The target was a DUF968 domain-containing protein from Pseudomonadota, with this sequence: MAKKATKAESAYMGRVKRMDCICCYLLGRRQTSVTDVHHIRTGQGGAQRAGNFLVLPLCHDDCHQGPNGVHGEKTYLRILKMTELDLLNATLERLNG

The starting design was a minibinder of 68 residues: SRRERLKERVDAALAQLRELARGNPELGIMFQGASEVMALFGREATTERGIDLYERFYDRLRRFIASQ

In silico complex, binder last:
């Protein structure tokens, strides 16, 4: 049985789910698909997933799952000259700023 | 080293946030999230850019604490 998110984790992920895609925001791109909550891969073991606070708001079709997104060629990250950690910092700045 | 000094400051800030959270459930959520984030940034602070990111989030954490 998969580990369930705590109340606090679910609330936080819900806040991230309601954000604009952080990658589209930083690129100045029009977001055209719904925001996903992406668990970062940086600093994690092979099959391990990041904790539920270590998440990014990424649009499903382009920045999350698309060929130029984080699971594809990472073209958008290369244009931004940013890593997942840079995006996480930007996400937190927007949430708390 | 810069990284070691930064980690000491981060640990102190997180301890301060933990104390503030004893009487405030919303700050408990912030403490839990900040702890996970700072642990990741600390682990990844092996380059100048990584240390810069670690410091930027530390600065944000300090500002948040000061506003309480």
């Amino acid at each position: 049985m998969a580990k369930k998110a705590t109340k606090a984790e679910s609330a936080y992920m819900g806040r991230v789910k309601r954000m604009d895609c952080i990658c589209c925001y930083l690129l100045g791109r029009r977001q055209t698909s719904v925001t996903d909550v992406h668990h970062i891969r940086t600093g994690q073991g092979g099959a391990q997933r990041a904790g539920n606070f270590l998440v990014l708001p990424l649009c499903h079709d382009d920045c999350h799952q698309g060929p130029n997104g984080v699971h594809g060629e990472k073209t958008y990250l290369r244009i931004l000259k940013m890593t997942e950690l840079d995006l996480l910092n930007a996400t937190l700045e927007r949430l708390n700023g | 080293s810069r990284r070691e000094r930064l980690k000491e400051r981060v640990d102190a800030a997180l301890a301060q946030l933990r104390e503030l959270a004893r009487g405030n459930p919303e700050l408990g959520i912030m403490f839990q999230g900040a702890s996970e984030v700072m642990a990741l940034f600390g682990r990844e602070a092996t380059t100048e850019r990584g240390i810069d990111l670690y410091e930027r989030f530390y600065d944000r954490l300090r500002r948040f604490i000061a506003s309480q």

The site on the target combined helices and loops. Its hydrophobic surface included I40, F53 and L54 in loops and the helical leucines L85, L88 and L92. The polar residues D86, N89, E93 and N96 ran alongside those leucines, and another helical stretch supplied A8, Y12 and R15. The binder met this site with its second and third helices. In each round, one substitution was made in the incumbent, the best design so far, and the variant was compared with it. All structures and binding effects described here were computed, not measured.

In round 1, R49N made predicted binding weaker. R49, on binder helix 3, had formed a salt bridge with target D86 and a hydrogen bond to the backbone of target K81. Asparagine is shorter and uncharged, so it probably could not replace that pairing. The variant could not be placed reliably on the target, and the starting design remained the incumbent.

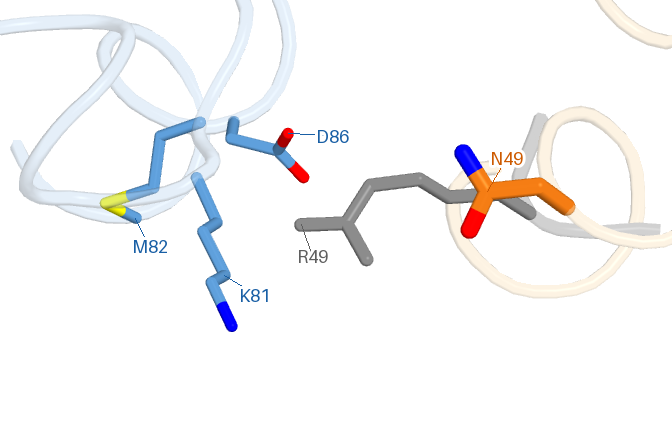
R49N beside target K81, M82 and D86, with the old side chain in gray, the new one in orange and target residues in blue. Only one of the repeated predictions is pictured each time, with dashes for its possible hydrogen bonds; the text counts only contacts that most of the models share.

Round 2 tried I29L, and modelled engagement of the target waned. On binder helix 2, I29 had rested against the small side chain of target A8. Leucine has the same atoms as isoleucine but branches farther from the backbone, so shape may have mattered here. With no dependable model of the new complex, that explanation stayed tentative.

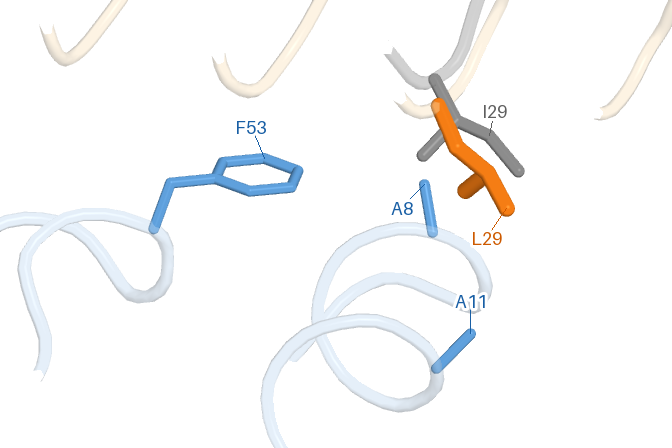
I29L shown with target A8, A11 and F53.

In round 3, R60P appeared to impair computed binding. R60, on binder helix 3, had lain against target E93, whereas the variant's position on the target was uncertain. Proline lacks the backbone amide hydrogen that a helix uses for bonding, so it may have distorted the helix as well as removing a contact.

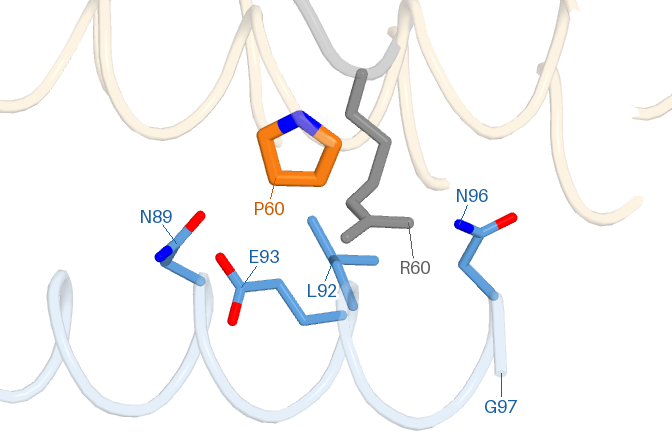
R60P shown with target N89, L92, E93 and N96.

In the E44I variant of round 4, predicted recognition of the target was poorer than in the incumbent. E44, on binder helix 2, had touched target T42 and L85. Glutamate can offer its methylene groups to such neighbours while keeping its charged tip in water, which a branched, wholly nonpolar isoleucine cannot do. That may have been the cost, although the variant gave no trustworthy bound structure.

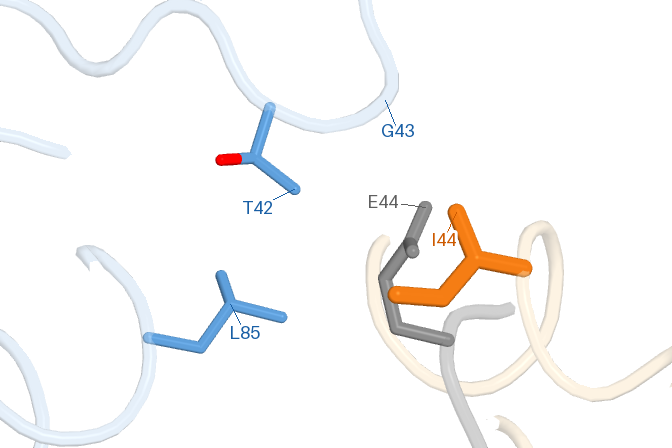
E44I near target T42, G43 and L85.

In round 5, R49S made modelled binding weaker. Serine can form hydrogen bonds, but it lacks the charge and reach with which binder R49 had engaged target D86 and the K81 backbone. Losing those interactions was a plausible cause; the new contacts could not be assigned with confidence.

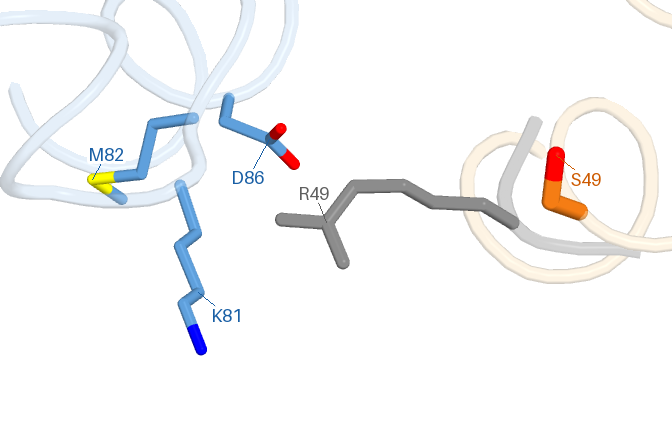
R49S beside target K81, M82 and D86.

Round 6 tried F57W, and predicted engagement of the target persisted about unchanged. F57, on binder helix 3, had packed against target L92. Tryptophan kept that contact and also touched target N89 and hydrogen-bonded to it. Elsewhere, binder E36 gained contacts with target G51 and L54 and a hydrogen bond to the F53 backbone, while binder L53 lost target L85 and D86. The gains and losses may have cancelled, and F57 was retained.

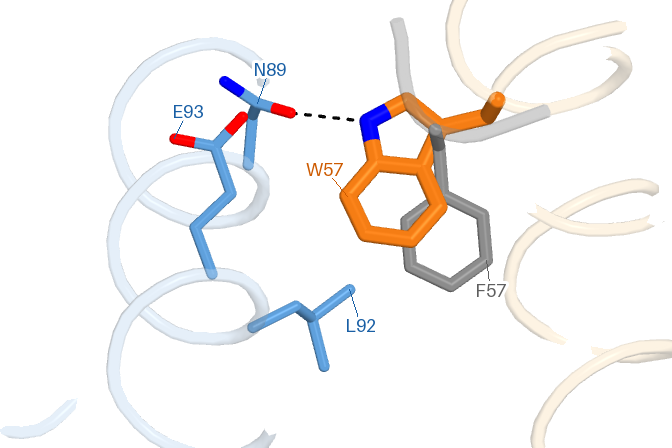
F57W with target N89, L92 and E93.

In round 7, R49G appeared to impair predicted binding. Glycine removed the binder side chain that had reached target K81 and D86, and it also tends to destabilize helices. No convincing bound arrangement emerged. Since asparagine and serine had also fallen short, the simplest shared explanation was the loss of a long, positively charged side chain.

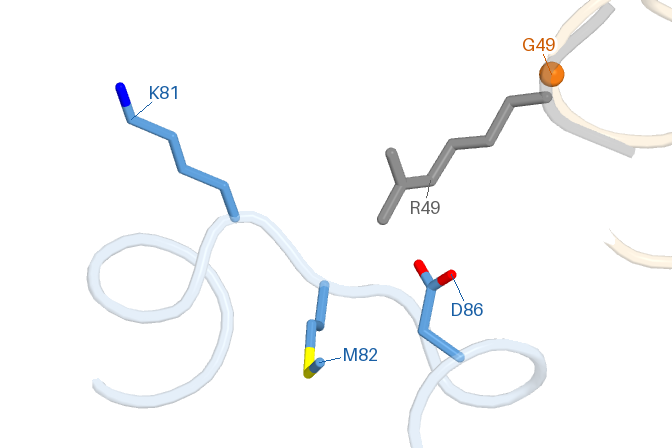
R49G, with the variant laid onto the earlier design's pose, beside target K81, M82 and D86.

In the A34H variant of round 8, computed recognition of the target was greatly improved over the incumbent. A34, on binder helix 2, had made no consistent contact, whereas histidine reached target L92. Along the same helix, E26 gained a salt bridge with target R15, I29 met target Y12, and V37 met target L88. On binder helix 3, L53 lost its contact with target D86, and R56 its salt bridge with target E93. The ring may have filled a gap and helped seat helix 2. This variant became the incumbent.

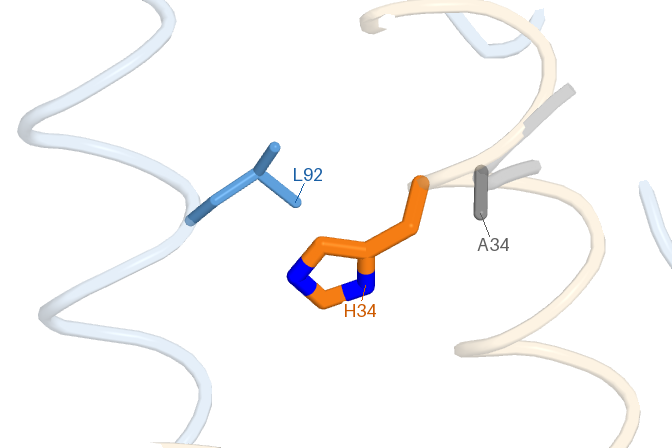
A34H beside target L92.

In round 9, G33Q probably made predicted binding weaker. G33, on binder helix 2, had only grazed target F53. Glutamine contacted target Y12, F53 and L92 and hydrogen-bonded to the F53 backbone. Binder F57 also reached target L88 and binder R63 paired with target E93, while binder L40 lost target I40. The added contacts did not explain the result, though fitting a long polar side chain among hydrophobic neighbours may have carried a cost. G33 stayed.

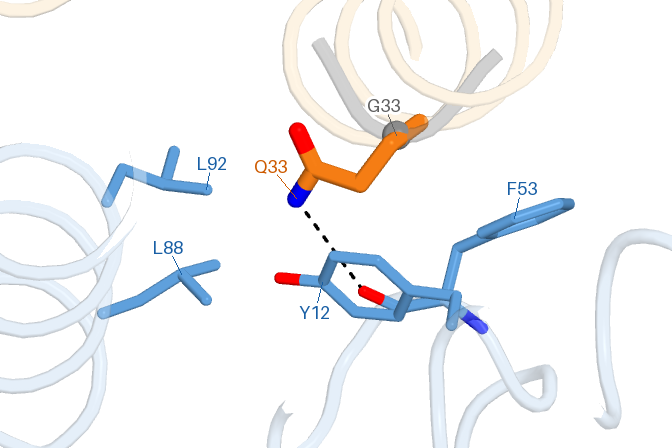
G33Q among target Y12, F53, L88 and L92.

Round 10 tried H34I, and modelled engagement of the target waned sharply. Binder H34 had lain against target L92, but the isoleucine variant could not be positioned with confidence. A leucine neighbour evidently did not make every hydrophobic residue suitable. Isoleucine is bulky close to the backbone and has no polar groups, and either difference from histidine could have mattered.

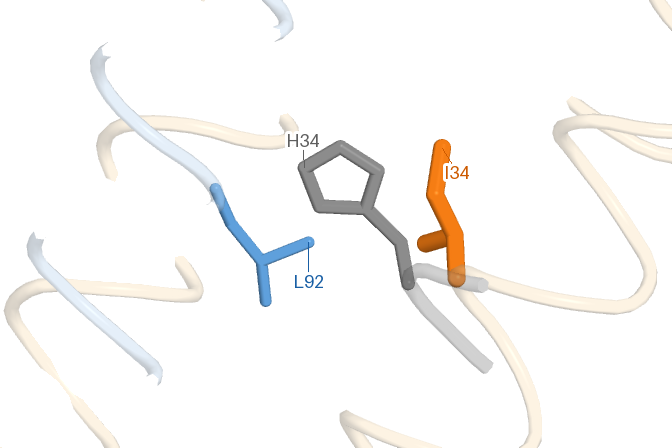
H34I beside target L92.

In round 11, G33A appeared to improve computed binding. Where binder G33 had scarcely reached target F53, alanine packed against both Y12 and F53. Binder F57 gained target L85, although binder V37 lost target L88, L40 lost target I40, and R49 lost its salt bridge with target D86. Alanine favors a helix more than glycine does, and its methyl group may have suited a space too tight or too nonpolar for glutamine. G33A joined A34H in the incumbent.

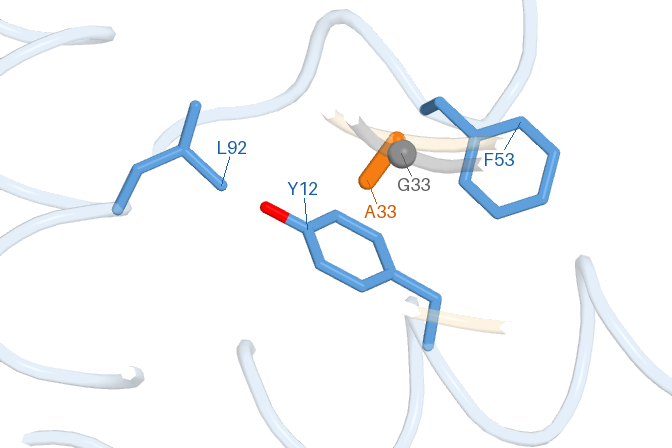
G33A with target Y12, F53 and L92.

In the H34F variant of round 12, predicted recognition was poorer than in the incumbent. Phenylalanine kept the contact with target L92, binder F57 also met that leucine, and binder R60 gained a salt bridge with target E93. These contacts did not account for the decline. Taken with alanine and isoleucine, the result suggested that position 34 benefited from histidine's combination of a compact ring and polar nitrogens.

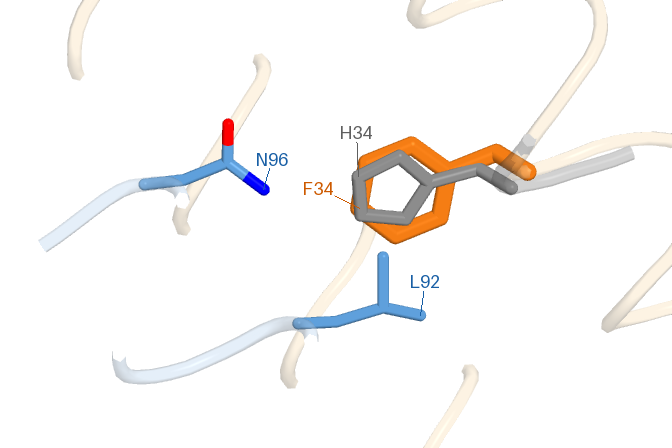
H34F beside target L92 and N96.

In round 13, L40F made modelled binding weaker. L40, on binder helix 2, had contacted target L54 and L85. Phenylalanine kept both and extended to I40 and T42 in a target loop, while binder F57 lost its contact with target L85. The larger ring may have crowded this patch, touching more residues but fitting them less well.

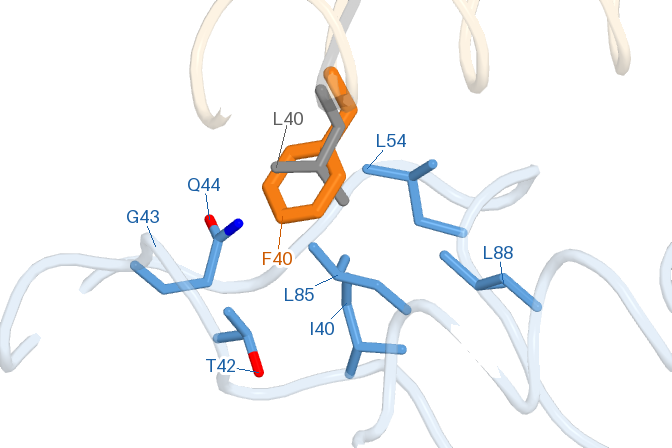
L40F among target I40, T42, L54, L85 and L88.

Round 14 tried E26V, and predicted engagement of the target fell steeply. E26, on binder helix 2, had formed a salt bridge with target R15; valine instead lay against target L95 and N96. Binder I29 lost target A8, and H34 lost target L92. Binder R60 exchanged a hydrogen bond to target N89 for a salt bridge with E93, and binder E36 gained target L54. Such widespread changes suggested that the charge pair had helped hold helix 2 in place.

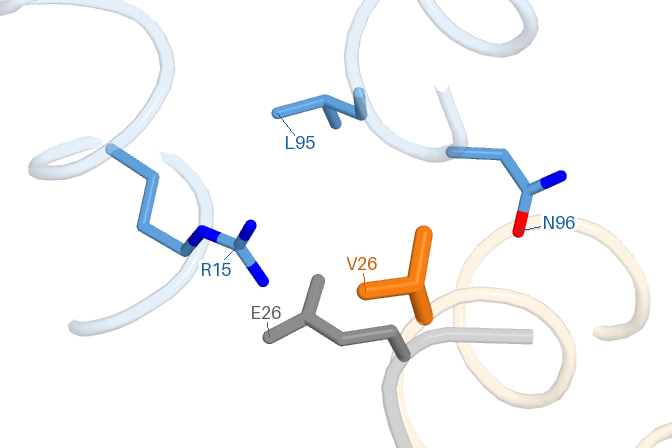
E26V, with the old binder laid onto the new pose, near target R15, L95 and N96.

In round 15, R60T appeared to improve computed binding greatly. In the incumbent, binder R60 had stretched across target N89, L92 and E93, with a hydrogen bond to N89. Threonine hydrogen-bonded to both N89 and E93 and still packed against E93. Binder V37 regained target L88, binder R49 recovered its salt bridge with target D86, and binder F57 shifted from target L85 to L92. A short polar side chain may have let helix 3 settle more comfortably on the target. R60T was carried forward with G33A and A34H.

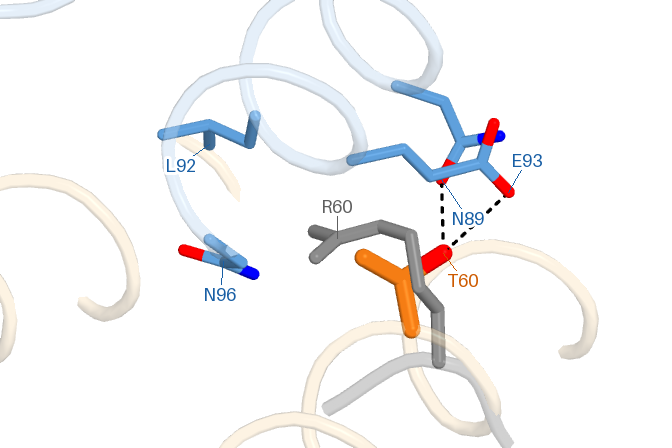
R60T with target N89, L92, E93 and N96.

In the F57A variant of round 16, predicted recognition was about equal to that of the incumbent. Binder F57 had rested on target N89 and L92, while alanine only brushed N89. As tryptophan had also made little difference in an earlier background, this position seemed to contribute little despite lying in the interface. The incumbent kept F57.

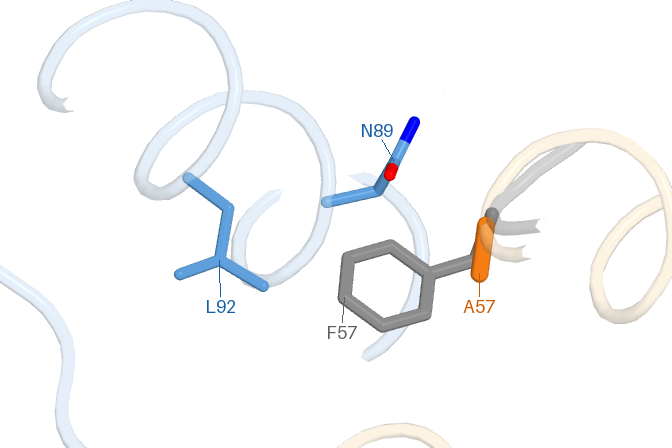
F57A beside target N89 and L92.

In round 17, Q32R made modelled binding essentially no different. Both the old and the new side chain, on binder helix 2, leaned against target F53. Each has a flexible hydrocarbon stem, which may have mattered more for that contact than the group at its tip. The substitution was not adopted.

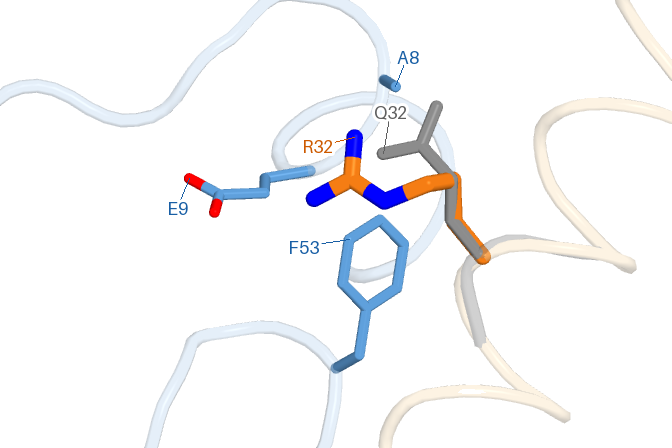
Q32R near target A8, E9 and F53.

Round 18 tried T60F, and computed engagement of the target waned markedly. Phenylalanine touched target L92, E93 and N96 but could not make the hydrogen bonds that binder T60 had formed with N89 and E93. Binder V37 lost target L88, and the salt bridges from binder R49 to target D86 and from binder R63 to target E93 disappeared. As the comparison with arginine had suggested, bulk here probably disturbed the fit of the wider interface.

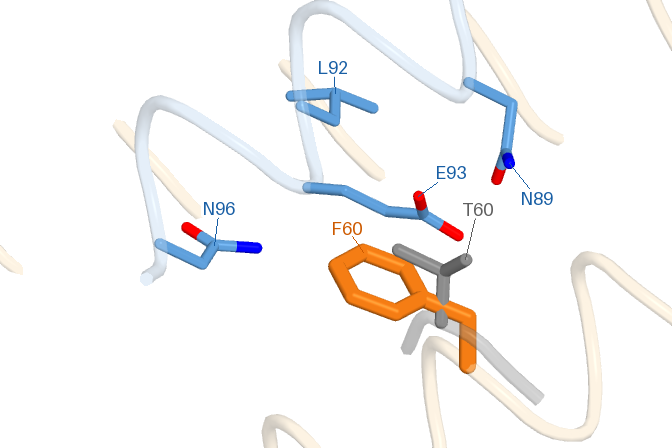
T60F with target N89, L92, E93 and N96.

In round 19, M30Y appeared to impair predicted binding severely. M30, on binder helix 2, had packed against target Y12, whereas tyrosine contacted target L95 instead. Flexible methionine can mould itself to an aromatic ring, and the larger, stiffer tyrosine may not have fitted the same space. The exchange of contacts alone did not explain the size of the decline, and M30 stayed.

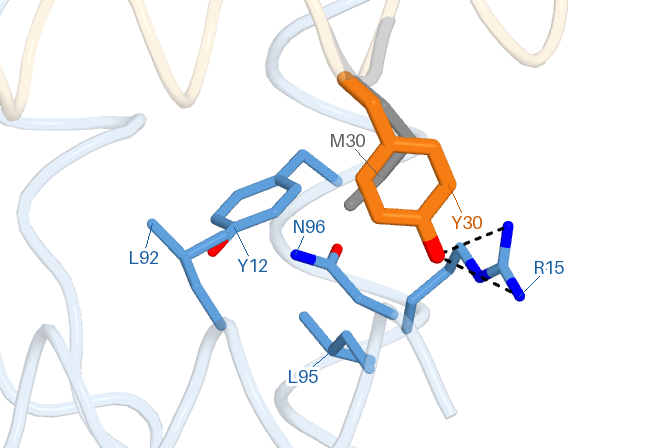
M30Y among target Y12, R15, L92, L95 and N96.

The best design of the series carried G33A, A34H and R60T. Its interface was modelled with confidence, and it ranked far above the starting design in predicted binding. Its sequence was: SRRERLKERVDAALAQLRELARGNPELGIMFQAHSEVMALFGREATTERGIDLYERFYDTLRRFIASQ

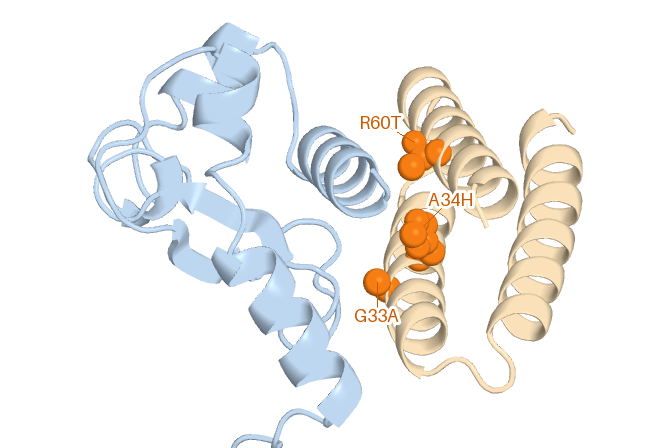
The whole final complex, with the target in pale blue, the binder in pale orange and the side chains that differ from the start as orange spheres.

Against this target, the predictions favored a closely fitted helix 2. That meant a small alanine at binder position 33 against target Y12 and F53, and a histidine at 34, which in the final model touched target L92 and hydrogen-bonded to N96. They also favored keeping binder E26 opposite target R15, I29 and M30 by target Y12, L40 on target L54 and L85, and E44 beside target T42. Binder V37 and F41 completed the hydrophobic face but were never varied.

On helix 3, the predictions favored a long, positive arginine at 49 facing target D86, and a short, hydrogen-bonding threonine at 60 facing target N89 and E93. Binder positions 32 and 57 tolerated the substitutions tried. The predictions argued against large aromatic rings at 30, 34, 40 and 60, isoleucine at 34 or 44, leucine at 29, proline at 60, loss of charge at 26 or 49, and probably glutamine at 33. Throughout, they favored side chains matched to the local space and polarity over those that simply touched more of the target.